Scientist: The target is a helix-turn-helix transcriptional regulator from Erysipelothrix: MELKPLLSVVSDYVNDEIDRNNYTQRQFAKISGISQSTLVKIVSHDEKAGINSRSIDTLLKNTNTSLTELFEKYGEYK

The starting antibody Fv, numbered sequentially along each chain, is: VH: QVQLQQSDAELVKPGASVKISCKASGYDLTYYYVHWAKQKPEQGLEWIGYIKAHRGLIKYNEKFKGKATLTADKSSSTAYMQLNSLTSEDSAVYFCKRGSVDHWGQGTTLTVSS VL: DIQMTQSPASLSVSVGETVTITCRASENIKTPLAWYQQKQGKSPQLLVYAYKYLADGVPSRFSGSGSGTQYSLKINSLQSEDFGSYYCQHNYDDQWTFGGGTRLEIK

Co-folded model of the target and the binder:
């Protein structure tokens, strides 16, 4: 079993959360505690954008989830 | 201005089927979760299901499996809900809603009359 | 499936009063509870997202709170335009469930 890169997993999660909860990117930036510019990098799947682990930690904490949960749901290639 | 336009009110006989449309202008609705809800007079909202056609994702509330069928047409950017074997219990206003923003359709009133 | 119990089902109150509407879930629902307002003959409109954040343009007299299984919408100093129906909604585990609604009527 091959797992997706962390940023792809986080991107899929964030895109799904925005979409299924009816959020704007601005609303989700507020909820997640990350800047809107960082959020744009995450949702665009830009692997060259350079997203630090502190931003990912903040996002996970503020949205009440974990890497374990994210990899269970988004971790496999489709 | 982003809007969801639903098809006009329907008056139909029991046993018939109806197909309600939900159309976006200015973008392709098939890239979004499109939810459907039912509201009977003097009653609350019931979630029917969603479709995200671009990803082939469809989910139904168990109560509506067999009653409702959700589809979408990419070329017209339109989502559809078909309701089968209509009874008076299906008389309600039906709403579509895009999942990523607070855009509700205006509602489609269905009256099933004997 | 997660059940949502909304109370009260209806309220008759006067302008200027403070109102609290409650939703209880059968299980712990995480953050994505929303509150909607619906005027008669209209589509629902978002008031509160992620249980505590006001949607754009919503007056500060509205507030949301809660944790775990219990969530509340509070309306301070009720105005005439606040009468209508209110619904909570969650989307935990990819399911949308609405509360039964609260009809807020003028007394």
């Amino acid at each position: 079993m091959e797992l997706k890169p962390l940023l792809s997993v986080v991107s899929d999660y964030v895109n799904d959360e925005i979409d299924r909860n009816n959020y704007t990117q601005r609303q989700f930036a507020k909820i997640s505690g990350i800047s809107q510019s960082t959020l744009v990098k995450i949702v665009s799947h830009d692997e060259k954008a350079g997203i630090n682990s502190r931003s990912i930690d903040t996002l996970l904490k503020n949205t009440n989830t974990s890497l374990t949960e994210l990899f269970e749901k988004y971790g496999e290639y489709k | 201005q982003v809007q969801l336009q639903q098809s006009d009110a329907e008056l139909v006989k029991p046993g018939a089927s109806v197909k309600i449309s939900c159309k976006a202008s200015g973008y392709d609705l098939t890239y979004y979760y499109v939810h459907w809800a039912k509201q009977k007079p003097e009653q609350g909202l019931e979630w029917i299901g969603y479709i995200k056609a671009h990803r082939g994702l469809i989910k139904y509330n168990e109560k509506f499996k067999g009653k409702a069928t959700l589809t979408a047409d990419k070329s017209s950017s339109t989502a559809y809900m078909q309701l089968n074997s209509l009874t008076s219990e299906d008389s309600a206003v039906y709403f579509c809603k895009r999942g990523s923003v607070d855009h509700w359709g205006q509602g489609t009133t269905l009256t099933v009359s004997s | 499936d997660i059940q949502m119990t909304q109370s009260p089902a209806s309220l008759s109150v006067s302008v200027g009063e403070t109102v609290t509407i409650t939703c209880r879930a059968s299980e712990n629902i995480k953050t994505p509870l929303a509150w909607y307002q619906q005027k008669q003959g209209k589509s629902p409109q978002l008031l509160v997202y992620a249980y505590k954040y006001l949607a754009d343009g919503v007056p500060s007299r509205f507030s949301g709170s809660g944790s775990g299984t219990q969530y509340s919408l509070k309306i301070n100093s009720l105005q005439s335009e606040d009468f209508g129906s209110y619904y909570c909604q969650h989307n935990y585990d990819d399911q949308w469930t609405f509360g039964g609604g609260t009809r807020l009527e003028i007394k």

Colleague: The structures and binding effects, however plausible, are computed rather than measured.

Scientist: The first design has leucine in place of heavy-chain H:Ser100 and tyrosine in place of light-chain L:Trp96. Is it predicted to bind more tightly than the start?

Colleague: Yes, more tightly, so it becomes the baseline. L:Tyr96 hydrogen-bonds to the target's Arg20, which the tryptophan only grazes (target residues carry no prefix). H:Leu100 brushes Arg20 and Asn21 where the serine brushes Asn22, and neighbouring H:Val101 gains a backbone-to-backbone hydrogen bond with Asn21. Either mutation could be responsible.

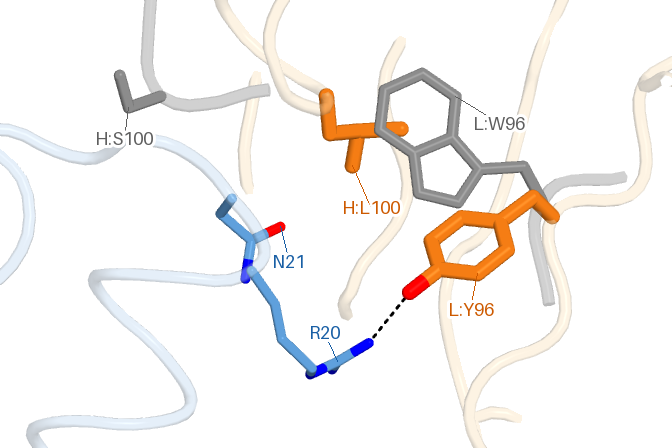
H:Leu100 and L:Tyr96 near Arg20 and Asn21, with the old binder laid onto the new pose, old side chains gray, new ones orange and target residues blue. Throughout, dashed lines are the polar contacts of just the one model drawn; a bond that most other predictions lack is treated as absent in the text.

Scientist: Is glutamine in place of L:Thr31 predicted to be better, worse or a tie?

Colleague: A tie, so threonine stays. It skims Asn64 from CDR-L1, whereas the longer glutamine hydrogen-bonds to the backbone of Asn62, and H:Arg98 gains a bond to Asn22. Such bonds may only repay the cost of displacing water.

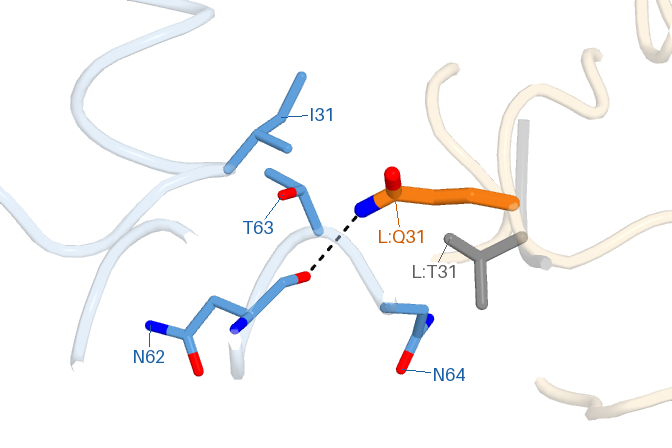
Glutamine in place of L:Thr31, with Ile31, Asn62, Thr63 and Asn64.

Scientist: Do alanine in place of H:Gly99 and serine in place of L:Asn91 compromise predicted binding?

Colleague: Yes, they do, and both are dropped. Serine keeps the asparagine's hydrogen bonds to Arg20 and Asn21, and alanine rests against Asn21 and Asn22, which glycine hardly reaches. However, L:Tyr49 loses its packing against Tyr23, which may outweigh the added contact.

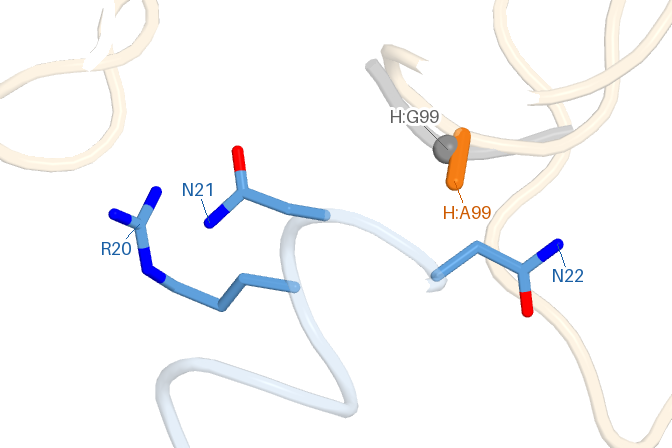
Alanine in place of H:Gly99, beside Arg20, Asn21 and Asn22.

Scientist: Take histidine in place of H:Lys52 and threonine in place of H:Gly99. Does recognition of the target suffer?

Colleague: Yes, predicted recognition suffers, and the baseline stands. The lysine's salt bridge from CDR-H2 to Asp19 disappears, and neither new residue holds a steady contact. The pose shifts, H:Val101 loses its hold on Asn21 and Tyr23, and H:Asp102 loses its bond to Asn22. Both the missing charge and a branched residue in CDR-H3 could contribute.

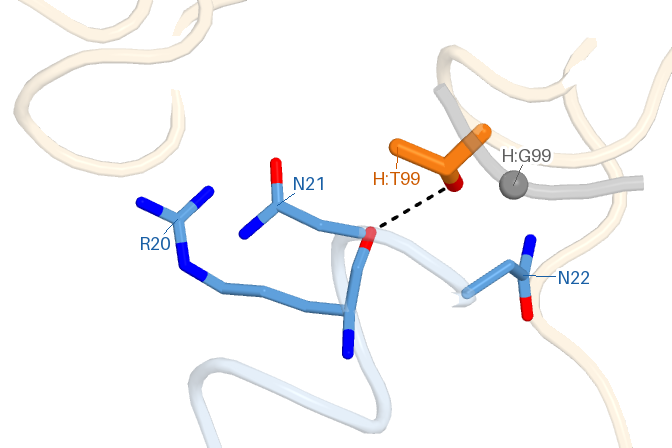
Threonine in place of H:Gly99, with Arg20, Asn21 and Asn22.

Scientist: Is glycine in place of H:Asp102 expected to tighten binding?

Colleague: Yes, and it is carried forward. The aspartate's hydrogen bond to Asn22 gives way to faint contact with Asn21 and Asn22, and L:Lys30 stops packing against Asn64. But H:Arg98 now bonds to Asn22, and H:Leu100 pairs backbones with Arg20. Removing the side chain may let CDR-H3 settle against the target.

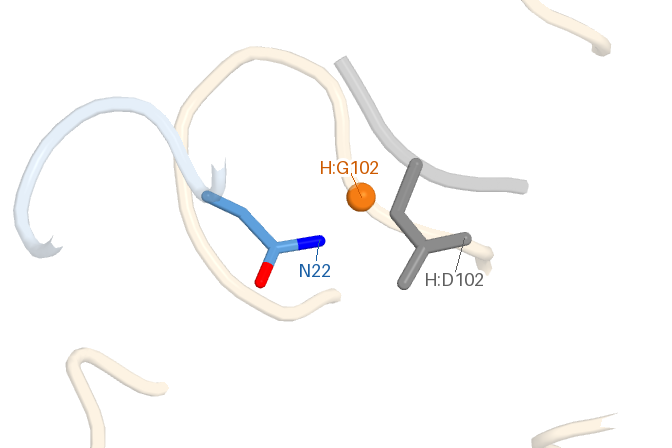
Glycine in place of H:Asp102, near Asn22.

Scientist: How does arginine in place of L:Pro32 rate: better, worse or tied?

Colleague: Better in the prediction, and it joins the baseline. Proline has no lasting contact, while arginine forms a salt bridge with Glu17 and hydrogen-bonds to Tyr13 and the backbone of Thr63. Its long, charged side chain seems to suit these polar groups. L:Lys30 packs against Asn64 again, although it, L:Tyr53 and L:Asn91 each lose a hydrogen bond.

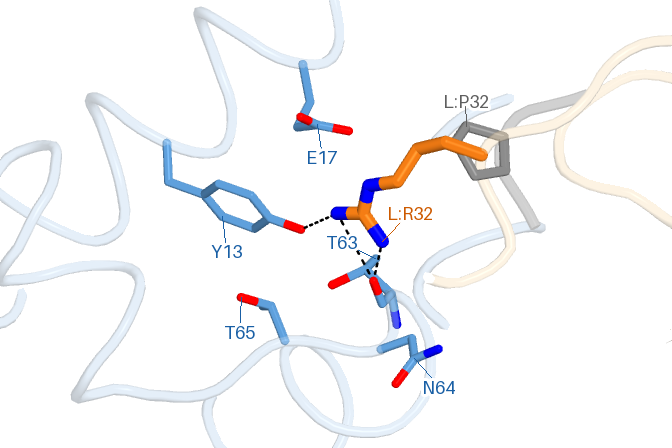
Arginine in place of L:Pro32, with Tyr13, Glu17 and Thr63.

Scientist: Does phenylalanine in place of H:Tyr32 compromise binding?

Colleague: No, it is predicted to match the baseline, which keeps tyrosine. Either ring in this CDR-H1 position only grazes Asn22, so the hydroxyl appears to add little.

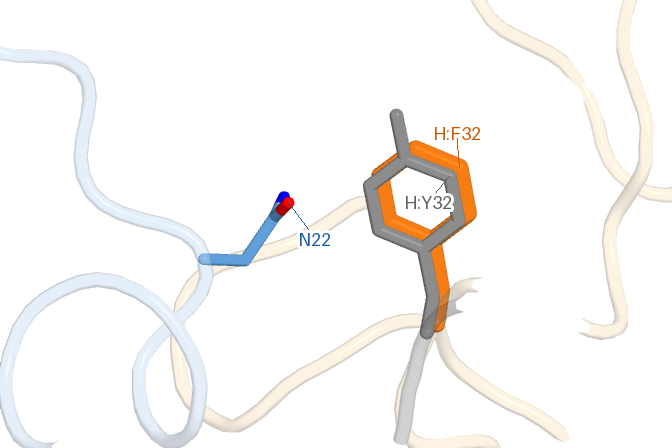
Phenylalanine in place of H:Tyr32, near Asn22.

Scientist: What about tryptophan in place of L:Lys30, tyrosine in place of L:Arg32 and aspartate in place of L:Ala50? Is recognition compromised?

Colleague: Yes, predicted recognition is far worse, and none is kept. No reliable pose emerges, so the new contacts are unknown. The mutations remove the salt-bridge partners of Glu69 and Glu17 and put a carboxylate where alanine meets hydrophobic Ile31. Each could hurt, but their effects can't be separated.

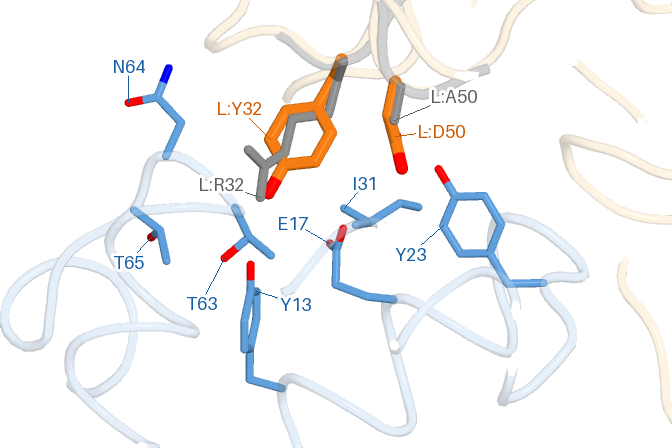
L:Tyr32 and L:Asp50 laid onto the baseline's pose, with Tyr13, Glu17, Tyr23 and Ile31.

Scientist: With glutamine in place of H:Tyr50, asparagine in place of H:Leu100 and glutamine in place of L:Thr31, is modelled binding tighter?

Colleague: No, it is weaker, so the baseline holds. H:Gln50 loses the tyrosine's slight contact with Arg20, and L:Gln31 skims Asn64 as threonine does. H:Asn100 still lies against Asn21 and hydrogen-bonds to it, while its backbone pairs with Arg20 instead of Asn21, the leucine's partner in this baseline. Other contacts are gained, so the contacts don't explain the decline.

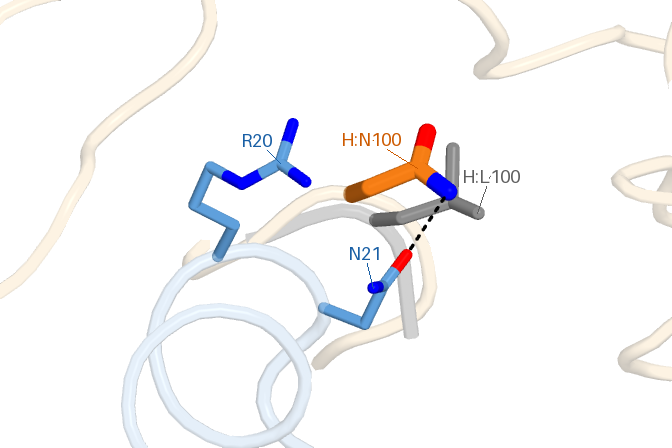
Asparagine in place of H:Leu100, beside Arg20 and Asn21.

Scientist: Better, worse or a tie for phenylalanine in place of L:Tyr49?

Colleague: A predicted tie, so it isn't adopted. Both rings sit against Tyr23, Gln27 and Ile31, suggesting that this framework position supplies nonpolar surface and doesn't need the hydroxyl.

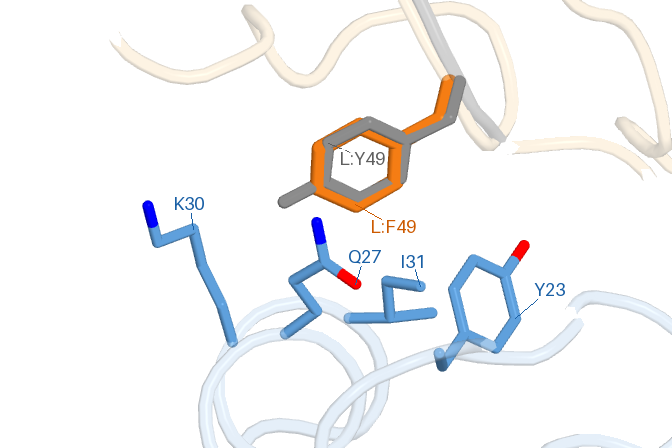
Phenylalanine in place of L:Tyr49, with Tyr23, Gln27, Lys30 and Ile31.

Scientist: Does tryptophan in place of L:Arg32 weaken binding?

Colleague: No, computed binding matches the baseline, and arginine stays. Tryptophan gives up the polar bonds to Tyr13, Glu17 and Thr63 but lies against Tyr23, Ile31 and Thr63, while H:Arg98 and H:Val101 gain packing against Asn22. This site has both polar and hydrophobic parts, and a large side chain can apparently use either.

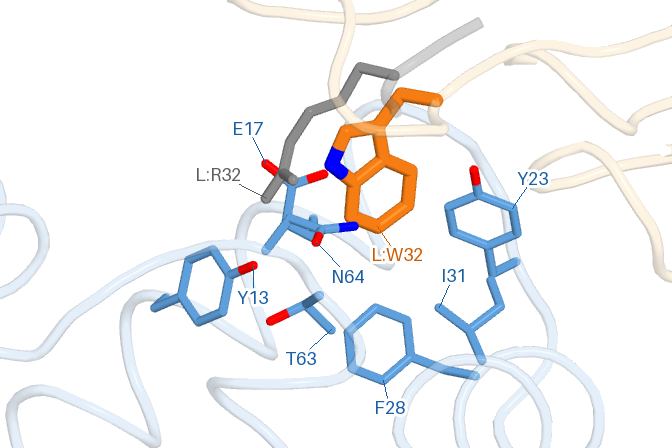
Tryptophan in place of L:Arg32, with Tyr13, Glu17, Tyr23, Ile31 and Thr63.

Scientist: Consider arginine in place of H:Tyr32, leucine in place of H:Arg98 and proline in place of H:Gly102. Do they impair recognition?

Colleague: Yes, they are predicted to, and the design is set aside. H:Arg32 goes beyond the tyrosine's faint contact, forming a salt bridge with Asp19 and a bond to Asn22. H:Leu98 packs against Asn22 and bonds to it through its backbone, and H:Tyr33 and H:His35 add hydrogen bonds. But proline loses glycine's touch on Asn22, H:Val101 loses Asn21 and Tyr23, and the L:Lys30 bridge to Glu69 breaks. Those losses seem to outweigh the gains.

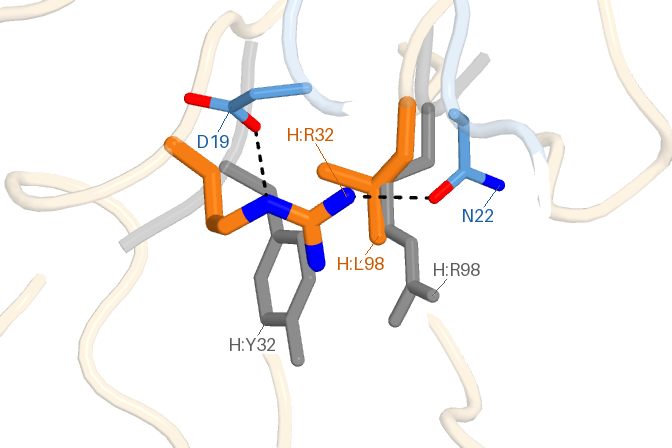
Arginine in place of H:Tyr32 and leucine in place of H:Arg98, with Asp19 and Asn22.

Scientist: Does restoring tryptophan in place of L:Tyr96 give tighter predicted binding?

Colleague: No, about as tight, so the baseline is unchanged. The hydrogen bond to Arg20 fades to a glancing contact at no evident cost. That hints that H:Leu100 drives the first design's gain, though the surrounding sequence now differs.

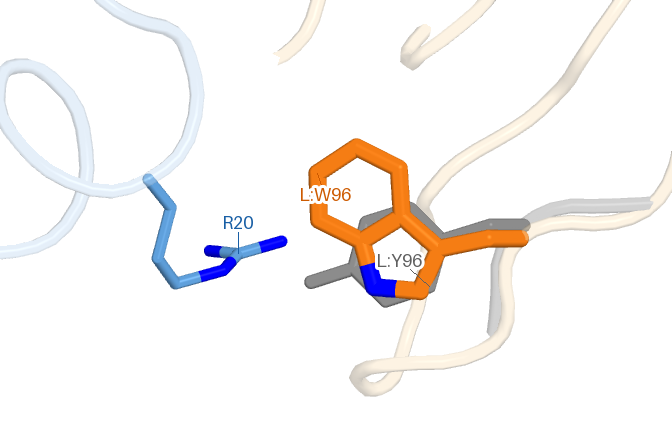
Tryptophan in place of L:Tyr96, beside Arg20.

Scientist: How would you tag asparagine in place of L:Tyr49 with tryptophan in place of L:Ala50: better, worse or tie?

Colleague: Tie, by prediction, and neither is kept. Asparagine touches and hydrogen-bonds to Tyr23 but gives up Gln27 and Ile31. Tryptophan extends the alanine's contact with Ile31 to Glu17, Tyr23 and Thr63, perhaps compensating for its smaller neighbour.

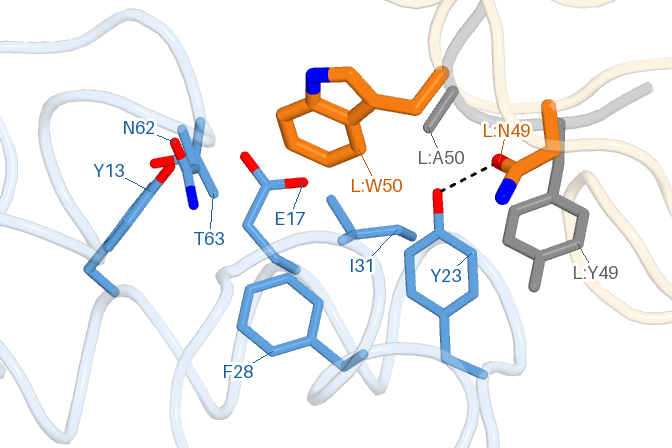
L:Asn49 and L:Trp50, with Glu17, Tyr23, Ile31 and Thr63.

Scientist: Is binding compromised by histidine in place of H:Tyr33, alanine in place of H:Gly99 and threonine in place of H:Val101?

Colleague: Yes, modelled binding weakens, and all are dropped. Histidine keeps the tyrosine's packing against Asp19 and Arg20 and adds a bond to the Asp19 backbone, while alanine, like glycine, makes only light contact. Threonine loses the valine's backbone bond with Asn21 and its packing against Tyr23, and H:Arg98 releases Asn22. A polar residue may suit Tyr23 poorly, though this design doesn't isolate that.

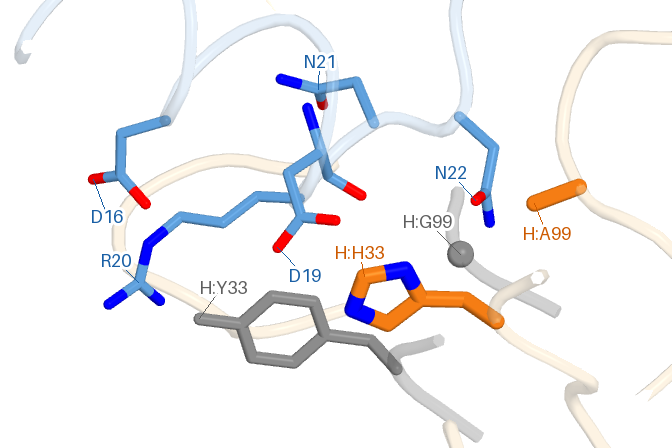
H:His33 and H:Ala99, with Asp19, Arg20, Asn21 and Asn22.

Scientist: Does recognition suffer with leucine in place of H:Arg98, leucine in place of L:Tyr49 and tryptophan in place of L:Tyr96?

Colleague: No, predicted recognition improves, making this the baseline. H:Leu98 and L:Trp96 trade hydrogen bonds for packing, against Asn22 and Arg20 respectively, and L:Leu49 keeps the contacts with Tyr23, Gln27 and Ile31. L:Arg32 gains a bond to the Asn64 backbone, and L:Asn91 regains its backbone bond to Arg20. Since tryptophan alone ties, one or both leucines probably matter, perhaps by allowing a closer fit, although H:Leu98 also appears in a weaker design.

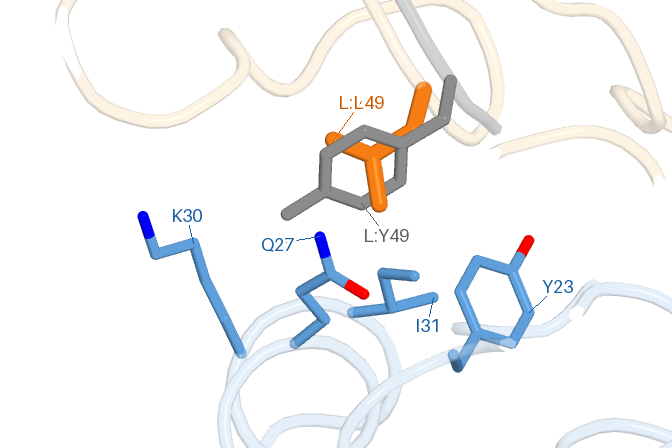
Leucine in place of L:Tyr49, with Tyr23, Gln27, Lys30 and Ile31.

Scientist: Does a design with isoleucine in place of H:Val101, threonine in place of L:Tyr53 and proline in place of L:Leu54 bind more tightly?

Colleague: No, less tightly in the prediction, so it is discarded. In CDR-L2, threonine keeps the packing against the target's Lys30 and Ile31, and proline turns a faint contact with Lys30 into a backbone bond. Isoleucine meets Asn22 and Tyr23, but both it and H:Leu100 lose their backbone bonds with Asn21, and L:Leu49 loses Gln27. New contacts with Asn22 and Asn64 apparently don't compensate.

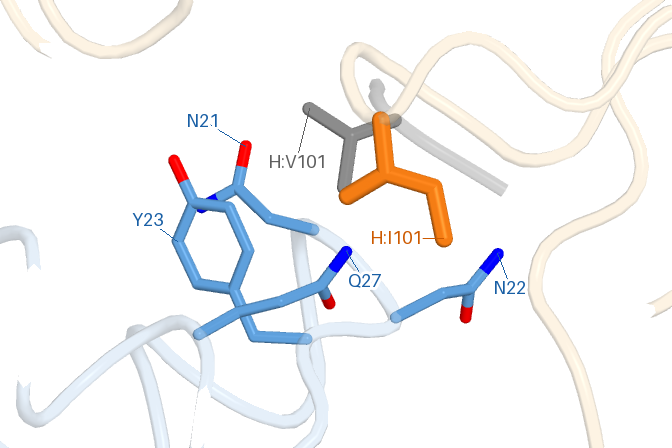
Isoleucine in place of H:Val101, with Asn21, Asn22, Tyr23 and Gln27.

Scientist: Which design is best overall?

Colleague: The one that differs from the start by H:Leu98, H:Leu100, H:Gly102, L:Arg32 and L:Leu49. It is predicted to bind far better, with a confidently modelled interface. Its sequence is: VH: QVQLQQSDAELVKPGASVKISCKASGYDLTYYYVHWAKQKPEQGLEWIGYIKAHRGLIKYNEKFKGKATLTADKSSSTAYMQLNSLTSEDSAVYFCKLGLVGHWGQGTTLTVSS VL: DIQMTQSPASLSVSVGETVTITCRASENIKTRLAWYQQKQGKSPQLLVLAYKYLADGVPSRFSGSGSGTQYSLKINSLQSEDFGSYYCQHNYDDQWTFGGGTRLEIK

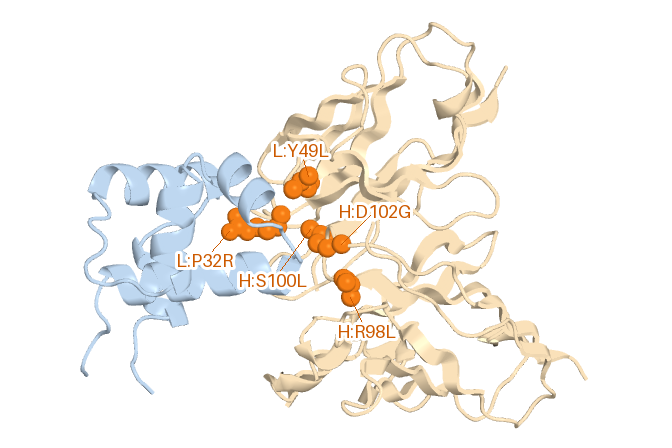
The final complex, with the target pale blue, the binder pale orange and side chains that differ from the start as orange spheres.

Scientist: What does this target want from a binder?

Colleague: The predictions favor a CDR-H3 lying along Arg20 to Tyr23, with H:Leu100 and H:Val101 pairing backbones with Asn21, H:Leu98 against Asn22, and glycine at H:102. From CDR-L3, L:Asn91 bonds to Arg20 and Asn21, and an aromatic ring at L:96 meets Arg20.

They also favor positive charges facing the target's acids: H:Lys52 at Asp19, beside the H:Tyr33 ring, H:Arg55 at Asp16 and Asp19, L:Lys30 at Glu69, and L:Arg32 at Glu17, though tryptophan does as well there by packing. The patch around Tyr23 and Ile31 suits nonpolar cover from L:Leu49, L:Ala50 and L:Tyr53, and L:49 needn't be aromatic.

Designs that replace H:Gly99, H:Val101, H:Lys52 or L:Lys30 all fare worse, though always with other mutations present. Above all, the predictions argue against adding contacts at the expense of the Asn21 backbone pairing or the packing against Tyr23.